# Editing an antibody Fv against E. coli YecH

The target was YecH, an uncharacterized protein from Escherichia coli. Its binding site spanned a short strand, a helix face and the loop following that helix.

Target sequence: MDSIHGHEVLNMMIESGEQYTHASLEAAIKARFGEQARFHTCSAEGMTAGELVAFLAAKGKFIPSKDGFSTDQSKICRH

Starting Fv: VH: QVQLQQSGPRLVRPSQTLSLTCAISGDSVSSSSSTWSWIRQSPSRGLEWLGRTYYRSSWYDDYAVSVKSRITVNPDTSRNQFTLQLNSVTPEDTALYYCARSSSDDDRLGFEFDYWGQGTLVTVSS VL: QSALTQPASVSGSPGQSITISCTGTSSDIGIFDLVSWYQQHPDKAPKVLLYEVSKRASGVSSRFSGSKSGNTASLTISGLQAEDQADYHCSSFDVKNPLVFGGGTKLTVL

All structures and outcomes here came from computational predictions of the interface, not from measurement. The prefixes H: and L: mark the binder's heavy and light chains, and unprefixed residues belong to YecH. Numbering is sequential along each chain. Each mutant was made from and compared with the template, meaning the best design up to that point.

## 1. L:Ile31→Val

The edit L:Ile31→Val, in CDR-L1, performed on a par with the template in silico and was not kept. The isoleucine had formed a backbone-to-backbone hydrogen bond with Glu45 in the target's strand. Valine, also β-branched but one carbon smaller, preserved the bond and added packing against Met47, to no net benefit.

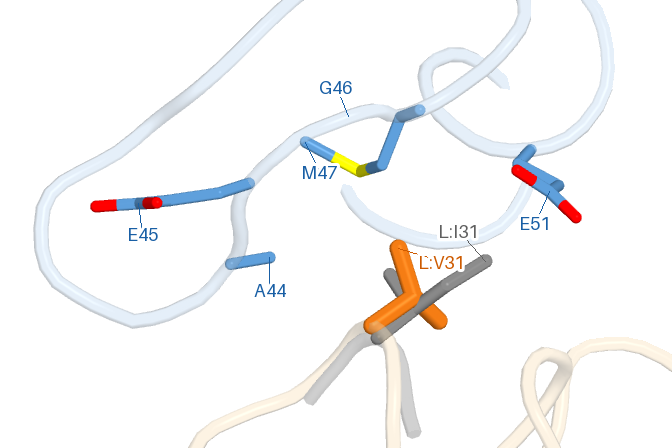
L:Ile31→Val near Glu45, Met47 and Glu51, with the old side chain in gray, the new one in orange and target residues in blue. These views use one predicted model apiece and draw its polar contacts as dashes; the text goes by what most predictions agree on, which may be fewer bonds.

## 2. H:Tyr60→Trp with light-chain edits

Combining H:Tyr60→Trp, L:Ile31→Asn, L:Phe32→Val and L:Phe93→Ile gave a mutant that greatly underperformed the template. H:Tyr60 had lain against Gly60, Phe62 and Pro64, while the two light-chain phenylalanines had covered Ala44, Met47, Phe55 and Ala58. Shrinking both rings may have uncovered this nonpolar patch, but the mutant could not be placed reliably and no edit could be singled out.

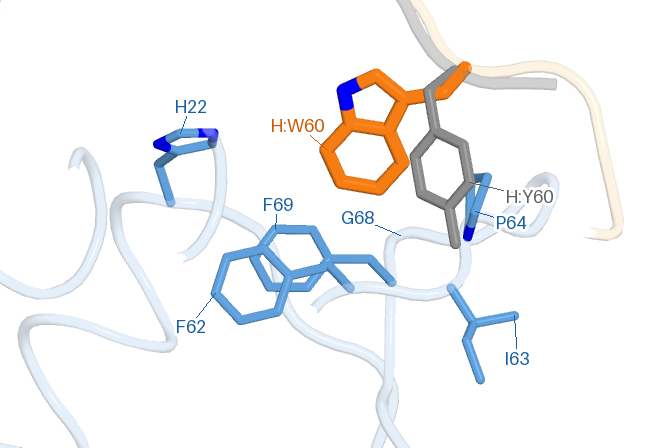
H:Tyr60→Trp with Phe62, Ile63 and Pro64, the old binder overlaid on the new pose.

## 3. H:Asp114→Gln and L:Ile31→Asn

With H:Asp114→Gln and L:Ile31→Asn, the mutant matched the template, which stayed in place. Neither residue at H:114 in CDR-H3 held a steady target contact. L:Asn31 exchanged the backbone bond to Glu45 for a hydrogen bond to Glu51, suggesting that this spot could accommodate a small polar side chain.

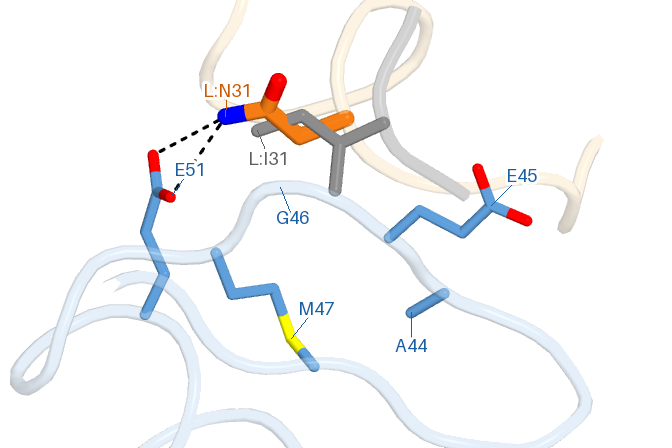
L:Ile31→Asn beside Glu45, Met47 and Glu51.

## 4. L:Asp33→Ile with other light-chain edits

The mutant carrying L:Ile31→Val, L:Asp33→Ile, L:Ala57→Pro and L:Val95→Leu underperformed in silico. In the template, L:Asp33 had paired its backbone with that of Ser43, L:Val95 had rested against Glu51, and L:Ala57 had made no steady contact. The new binding geometry was uncertain. Since L:Val31 alone had been harmless, the loss probably involved the other edits.

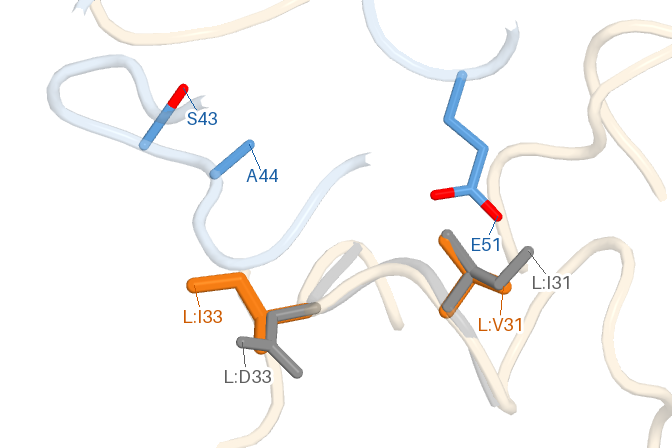
L:Ile31→Val and L:Asp33→Ile with Ser43, Ala44 and Glu51, the old binder superposed on the new pose.

## 5. H:Asp106→Val

H:Asp106→Val in CDR-H3 made no appreciable difference and was set aside. The aspartate had only grazed Lys59, Lys61 and Cys77. Valine bonded to Lys61 through its backbone, and neighbouring H:Asp107 gained a salt bridge to that lysine while losing its hydrogen bond to His79. The gains and losses may have cancelled.

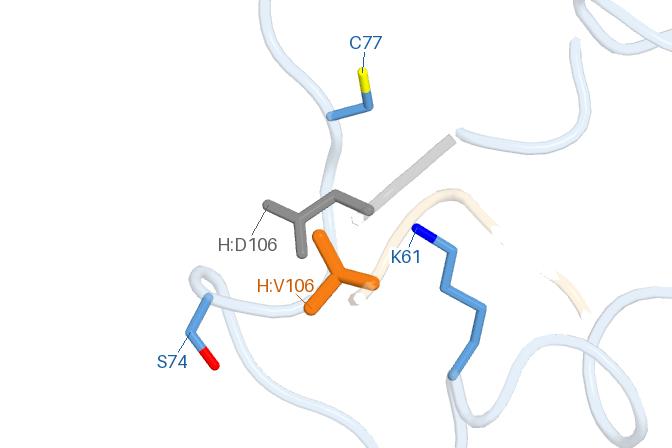
H:Asp106→Val with Lys61, Ser74 and Cys77.

## 6. L:Phe32→Asp

The L:Phe32→Asp mutant came out level with the template and was not adopted. The ring had contacted Ala44, Met47 and Phe55, whereas aspartate lay against Phe55 and formed a salt bridge with Lys59. The pose shifted, bringing new CDR-H2 contacts with Pro64 but breaking the hydrogen bonds from H:Arg52 to Ala58 and from H:Tyr60 to Phe62. Charge pairing may have helped offset the lost nonpolar packing.

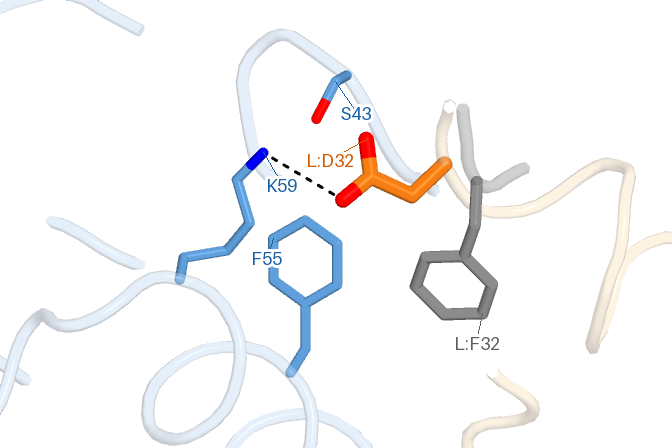
L:Phe32→Asp with Ser43, Phe55 and Lys59, the old binder laid over the new pose.

## 7. H:Ser57→Tyr and H:Arg108→Tyr with light-chain edits

Together, H:Ser57→Tyr, H:Arg108→Tyr, L:Ile31→Val and L:Val95→Leu underperformed by a wide margin. H:Ser57 had lacked a steady contact and H:Arg108 had only brushed Lys59. Two new rings and a longer side chain near Glu51 might have crowded the interface, although no dependable pose emerged to show this. L:Val95→Leu had now appeared in two losing mutants, but never alone.

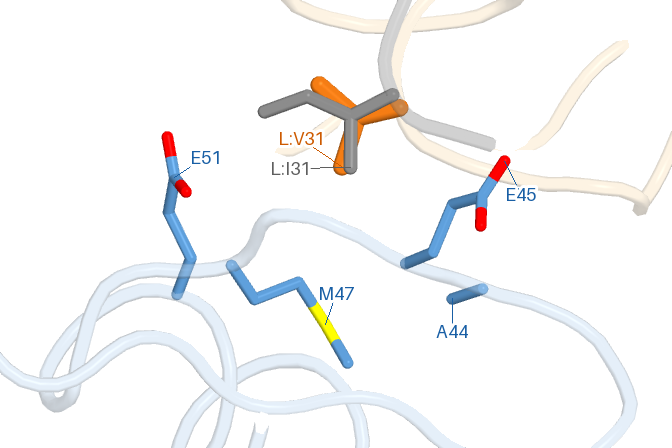
L:Ile31→Val with Ala44, Glu45, Met47 and Glu51.

## 8. H:Asp107→Asn with light-chain edits

A mutant with H:Asp107→Asn, L:Ile31→Arg, L:Phe32→Ile and L:Val95→His fell far below the template in silico. All four original residues had touched the target, at His79, Glu45, the Phe55 patch and Glu51 respectively. Charge and shape changed together, and the predicted complex was too uncertain to reveal which mattered.

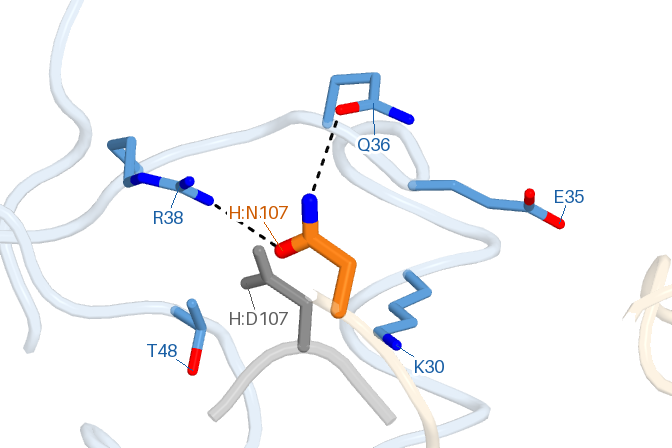
H:Asp107→Asn with Glu35, Gln36 and Arg38, the old binder overlaid on the new pose.

## 9. H:Arg52→Leu

On its own, H:Arg52→Leu in CDR-H2 severely underperformed the template. Arginine had donated a hydrogen bond to the backbone of Ala58, near the end of the helix. A leucine side chain cannot do this, and the Fv no longer found a well-defined pose. Mutant 6 had lost the same bond without penalty, however, so the arginine's charge or its support of nearby loops may also have mattered.

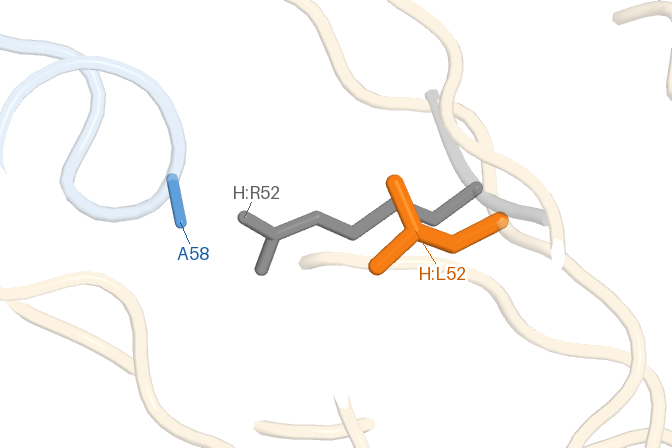
H:Arg52→Leu beside Ala58.

## 10. H:Arg108→Asp

The charge reversal H:Arg108→Asp outperformed the template in silico and was carried forward. Arginine had made only glancing contact with Lys59, a residue of like charge. Aspartate packed against that lysine and formed a salt bridge with Lys61, while the backbone of H:Leu109 gained hydrogen bonding to Lys59. Replacing repulsion with attraction probably let CDR-H3 settle against this basic stretch.

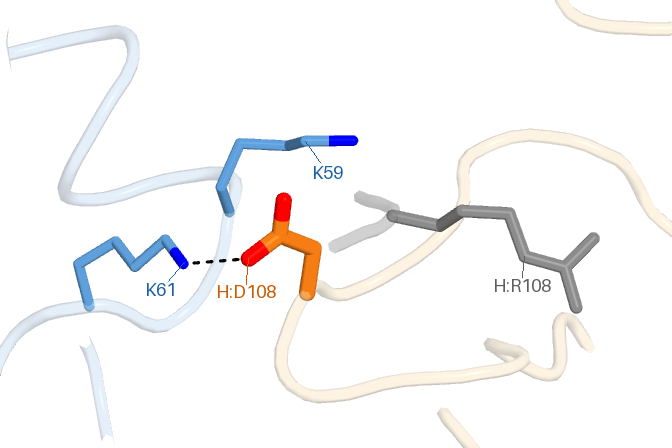
H:Arg108→Asp with Lys59 and Lys61, the old binder superposed on the new pose.

## 11. L:Asp33→Tyr and L:Val95→Ala

Paired, L:Asp33→Tyr and L:Val95→Ala outperformed the template, and both were kept. Tyrosine retained the backbone bond and packing with Ser43, and it also reached Glu45, lying against it and forming a hydrogen bond. A neutral donor plausibly suited that glutamate better than another acid did. Alanine in CDR-L3 still touched Glu51, as valine had. The contributions of the two edits were not separated.

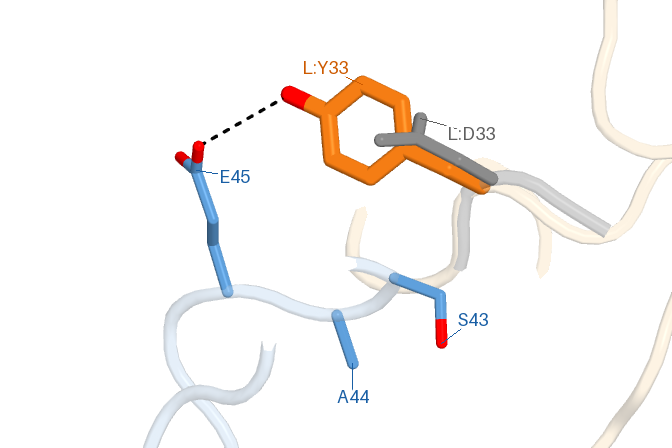
L:Asp33→Tyr alongside Ser43, Ala44 and Glu45.

## 12. H:Phe111→Met

H:Phe111→Met in CDR-H3 underperformed, leaving the template unchanged. Phenylalanine had scarcely reached Ala58, whereas the flexible methionine packed against it. CDR-H2 also gained hydrogen bonds to the backbones of Ala57 and Gly60. These added contacts did not explain the decline.

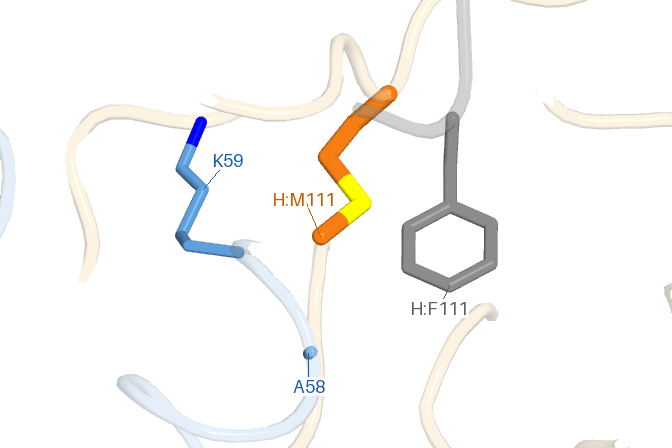
H:Phe111→Met near Ala58 and Lys59.

## 13. L:Ile31→Val

On the updated template, L:Ile31→Val produced a tie and was not retained. The backbone bond with Glu45 persisted while side-chain packing moved from Glu45 to Met47. As in mutant 1, the strand seemed to accept either branched residue.

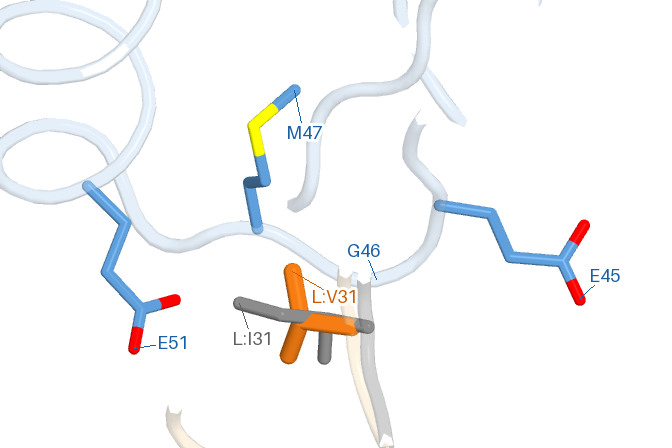
L:Ile31→Val with Glu45, Gly46, Met47 and Glu51.

## 14. H:Asp108→Glu and H:Leu109→Glu with light-chain edits

The combination of H:Asp108→Glu, H:Leu109→Glu, L:Ile31→Tyr and L:Phe93→Met heavily underperformed in silico. It lengthened the acid paired with Lys61, put a charge where leucine had lain against Lys59 and Gly60, added bulk beside Glu45 and took a ring away from Phe55 and Ala58. Any of these could have spoiled the fit, and no trustworthy pose was available to distinguish them.

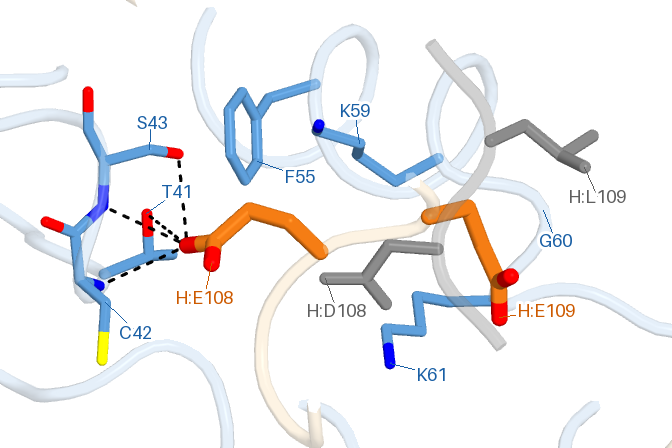
H:Asp108→Glu and H:Leu109→Glu with Ser43, Phe55, Lys59 and Lys61.

## 15. H:Leu109→Pro

With H:Leu109→Pro, the mutant outperformed the template and replaced it. Proline kept the packing against Lys59 and a hydrogen bond to it from the binder's backbone, but gave up leucine's backbone-to-backbone bond with Lys59 and its contact with Gly60. Elsewhere, H:Tyr60 gained a hydrogen bond to Lys75. Because local contacts diminished, the benefit may have come from proline stiffening CDR-H3 in a suitable shape.

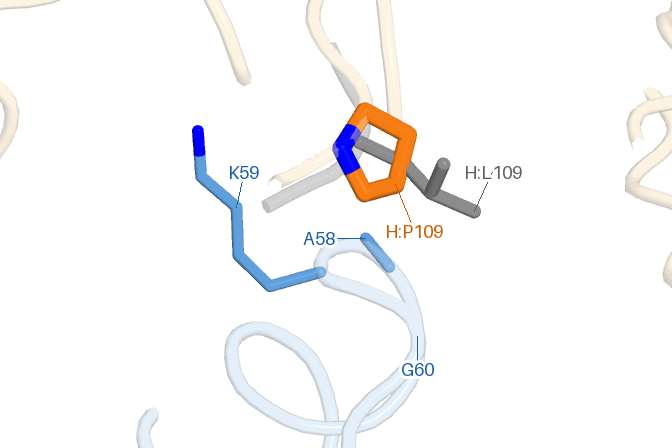
H:Leu109→Pro beside Ala58, Lys59 and Gly60.

## 16. Edits in CDR-H3 and CDR-L1

H:Gly110→Lys, H:Phe111→Met, L:Asp28→Asn and L:Ile31→Val jointly outperformed the template in silico, and all were carried forward. Only L:31 had steady target contacts before or after, keeping its Glu45 backbone bond and moving its packing from Glu51 to Gly46 and Met47. H:Asp108 switched its salt bridge from Lys61 to Lys59. Alone on earlier templates, L:Val31 had been neutral and H:Met111 harmful, so the gain may have reflected loop reshaping by the other edits or by the combination.

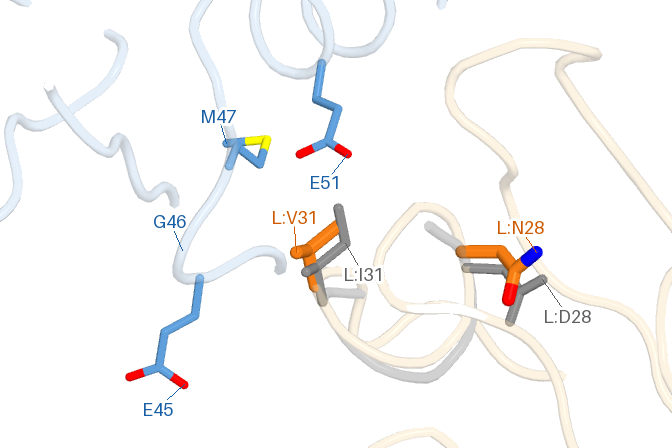
L:Ile31→Val and L:Asp28→Asn with Glu45, Gly46, Met47 and Glu51.

## 17. H:Arg56→Gln

H:Arg56→Gln in CDR-H2 neither outperformed nor underperformed the template and was not kept. Both side chains only skimmed Lys75, so removing a positive charge there apparently mattered little. H:Asp107 gained a salt bridge with Arg78, while H:Asp108 lost its packing against Lys59.

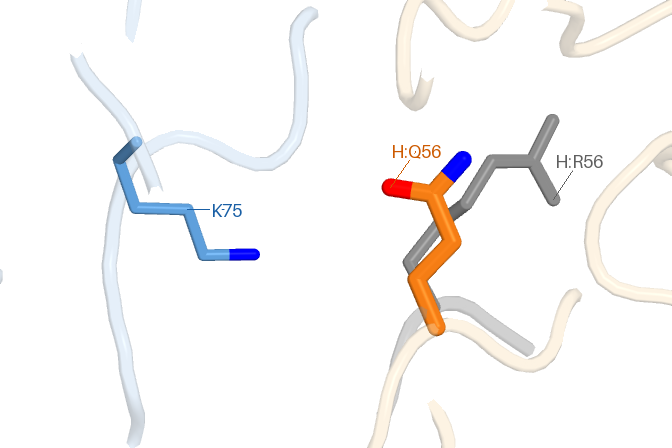
H:Arg56→Gln near Lys75.

## The resulting design

Mutant 16 was the best overall, far outperforming the starting Fv in silico with a confidently predicted interface. It carried H:Arg108→Asp, H:Leu109→Pro, H:Gly110→Lys, H:Phe111→Met, L:Asp28→Asn, L:Ile31→Val, L:Asp33→Tyr and L:Val95→Ala.

Final Fv: VH: QVQLQQSGPRLVRPSQTLSLTCAISGDSVSSSSSTWSWIRQSPSRGLEWLGRTYYRSSWYDDYAVSVKSRITVNPDTSRNQFTLQLNSVTPEDTALYYCARSSSDDDDPKMEFDYWGQGTLVTVSS VL: QSALTQPASVSGSPGQSITISCTGTSSNIGVFYLVSWYQQHPDKAPKVLLYEVSKRASGVSSRFSGSKSGNTASLTISGLQAEDQADYHCSSFDAKNPLVFGGGTKLTVL

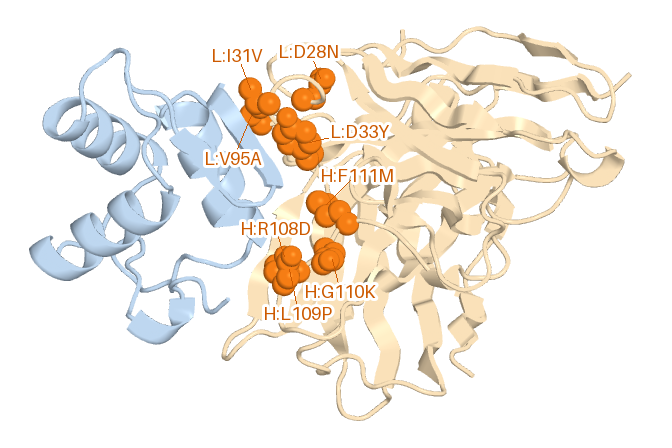
The whole final complex, with YecH in pale blue, the binder in pale orange and side chains that differ from the start as orange spheres.

## What YecH wanted from a binder

Opposite Lys59 and Lys61, the predictions favored aspartate at H:108 followed by proline at H:109, each supported by a single edit. They also favored keeping arginine at H:52, which bonded to the Ala58 backbone. H:Tyr60 held the adjoining loop at Gly60 and Phe62, though it was never edited alone.

Along the strand, the favored design paired the backbones of L:31 and L:33 with Glu45 and Ser43. Isoleucine, valine and asparagine were all tolerated at L:31. Tyrosine at L:33, bonding to Glu45, was favored together with a small alanine at L:95 against Glu51. L:Phe32 and L:Phe93 covered the nonpolar patch around Phe55, although aspartate at L:32 did about as well in a shifted pose.

The predictions argued against leucine at H:52, arginine at H:108 and methionine introduced alone at H:111. They also discouraged broad changes to the contact surface, since every mutant that replaced three or more contacting residues at once underperformed and lost its defined pose.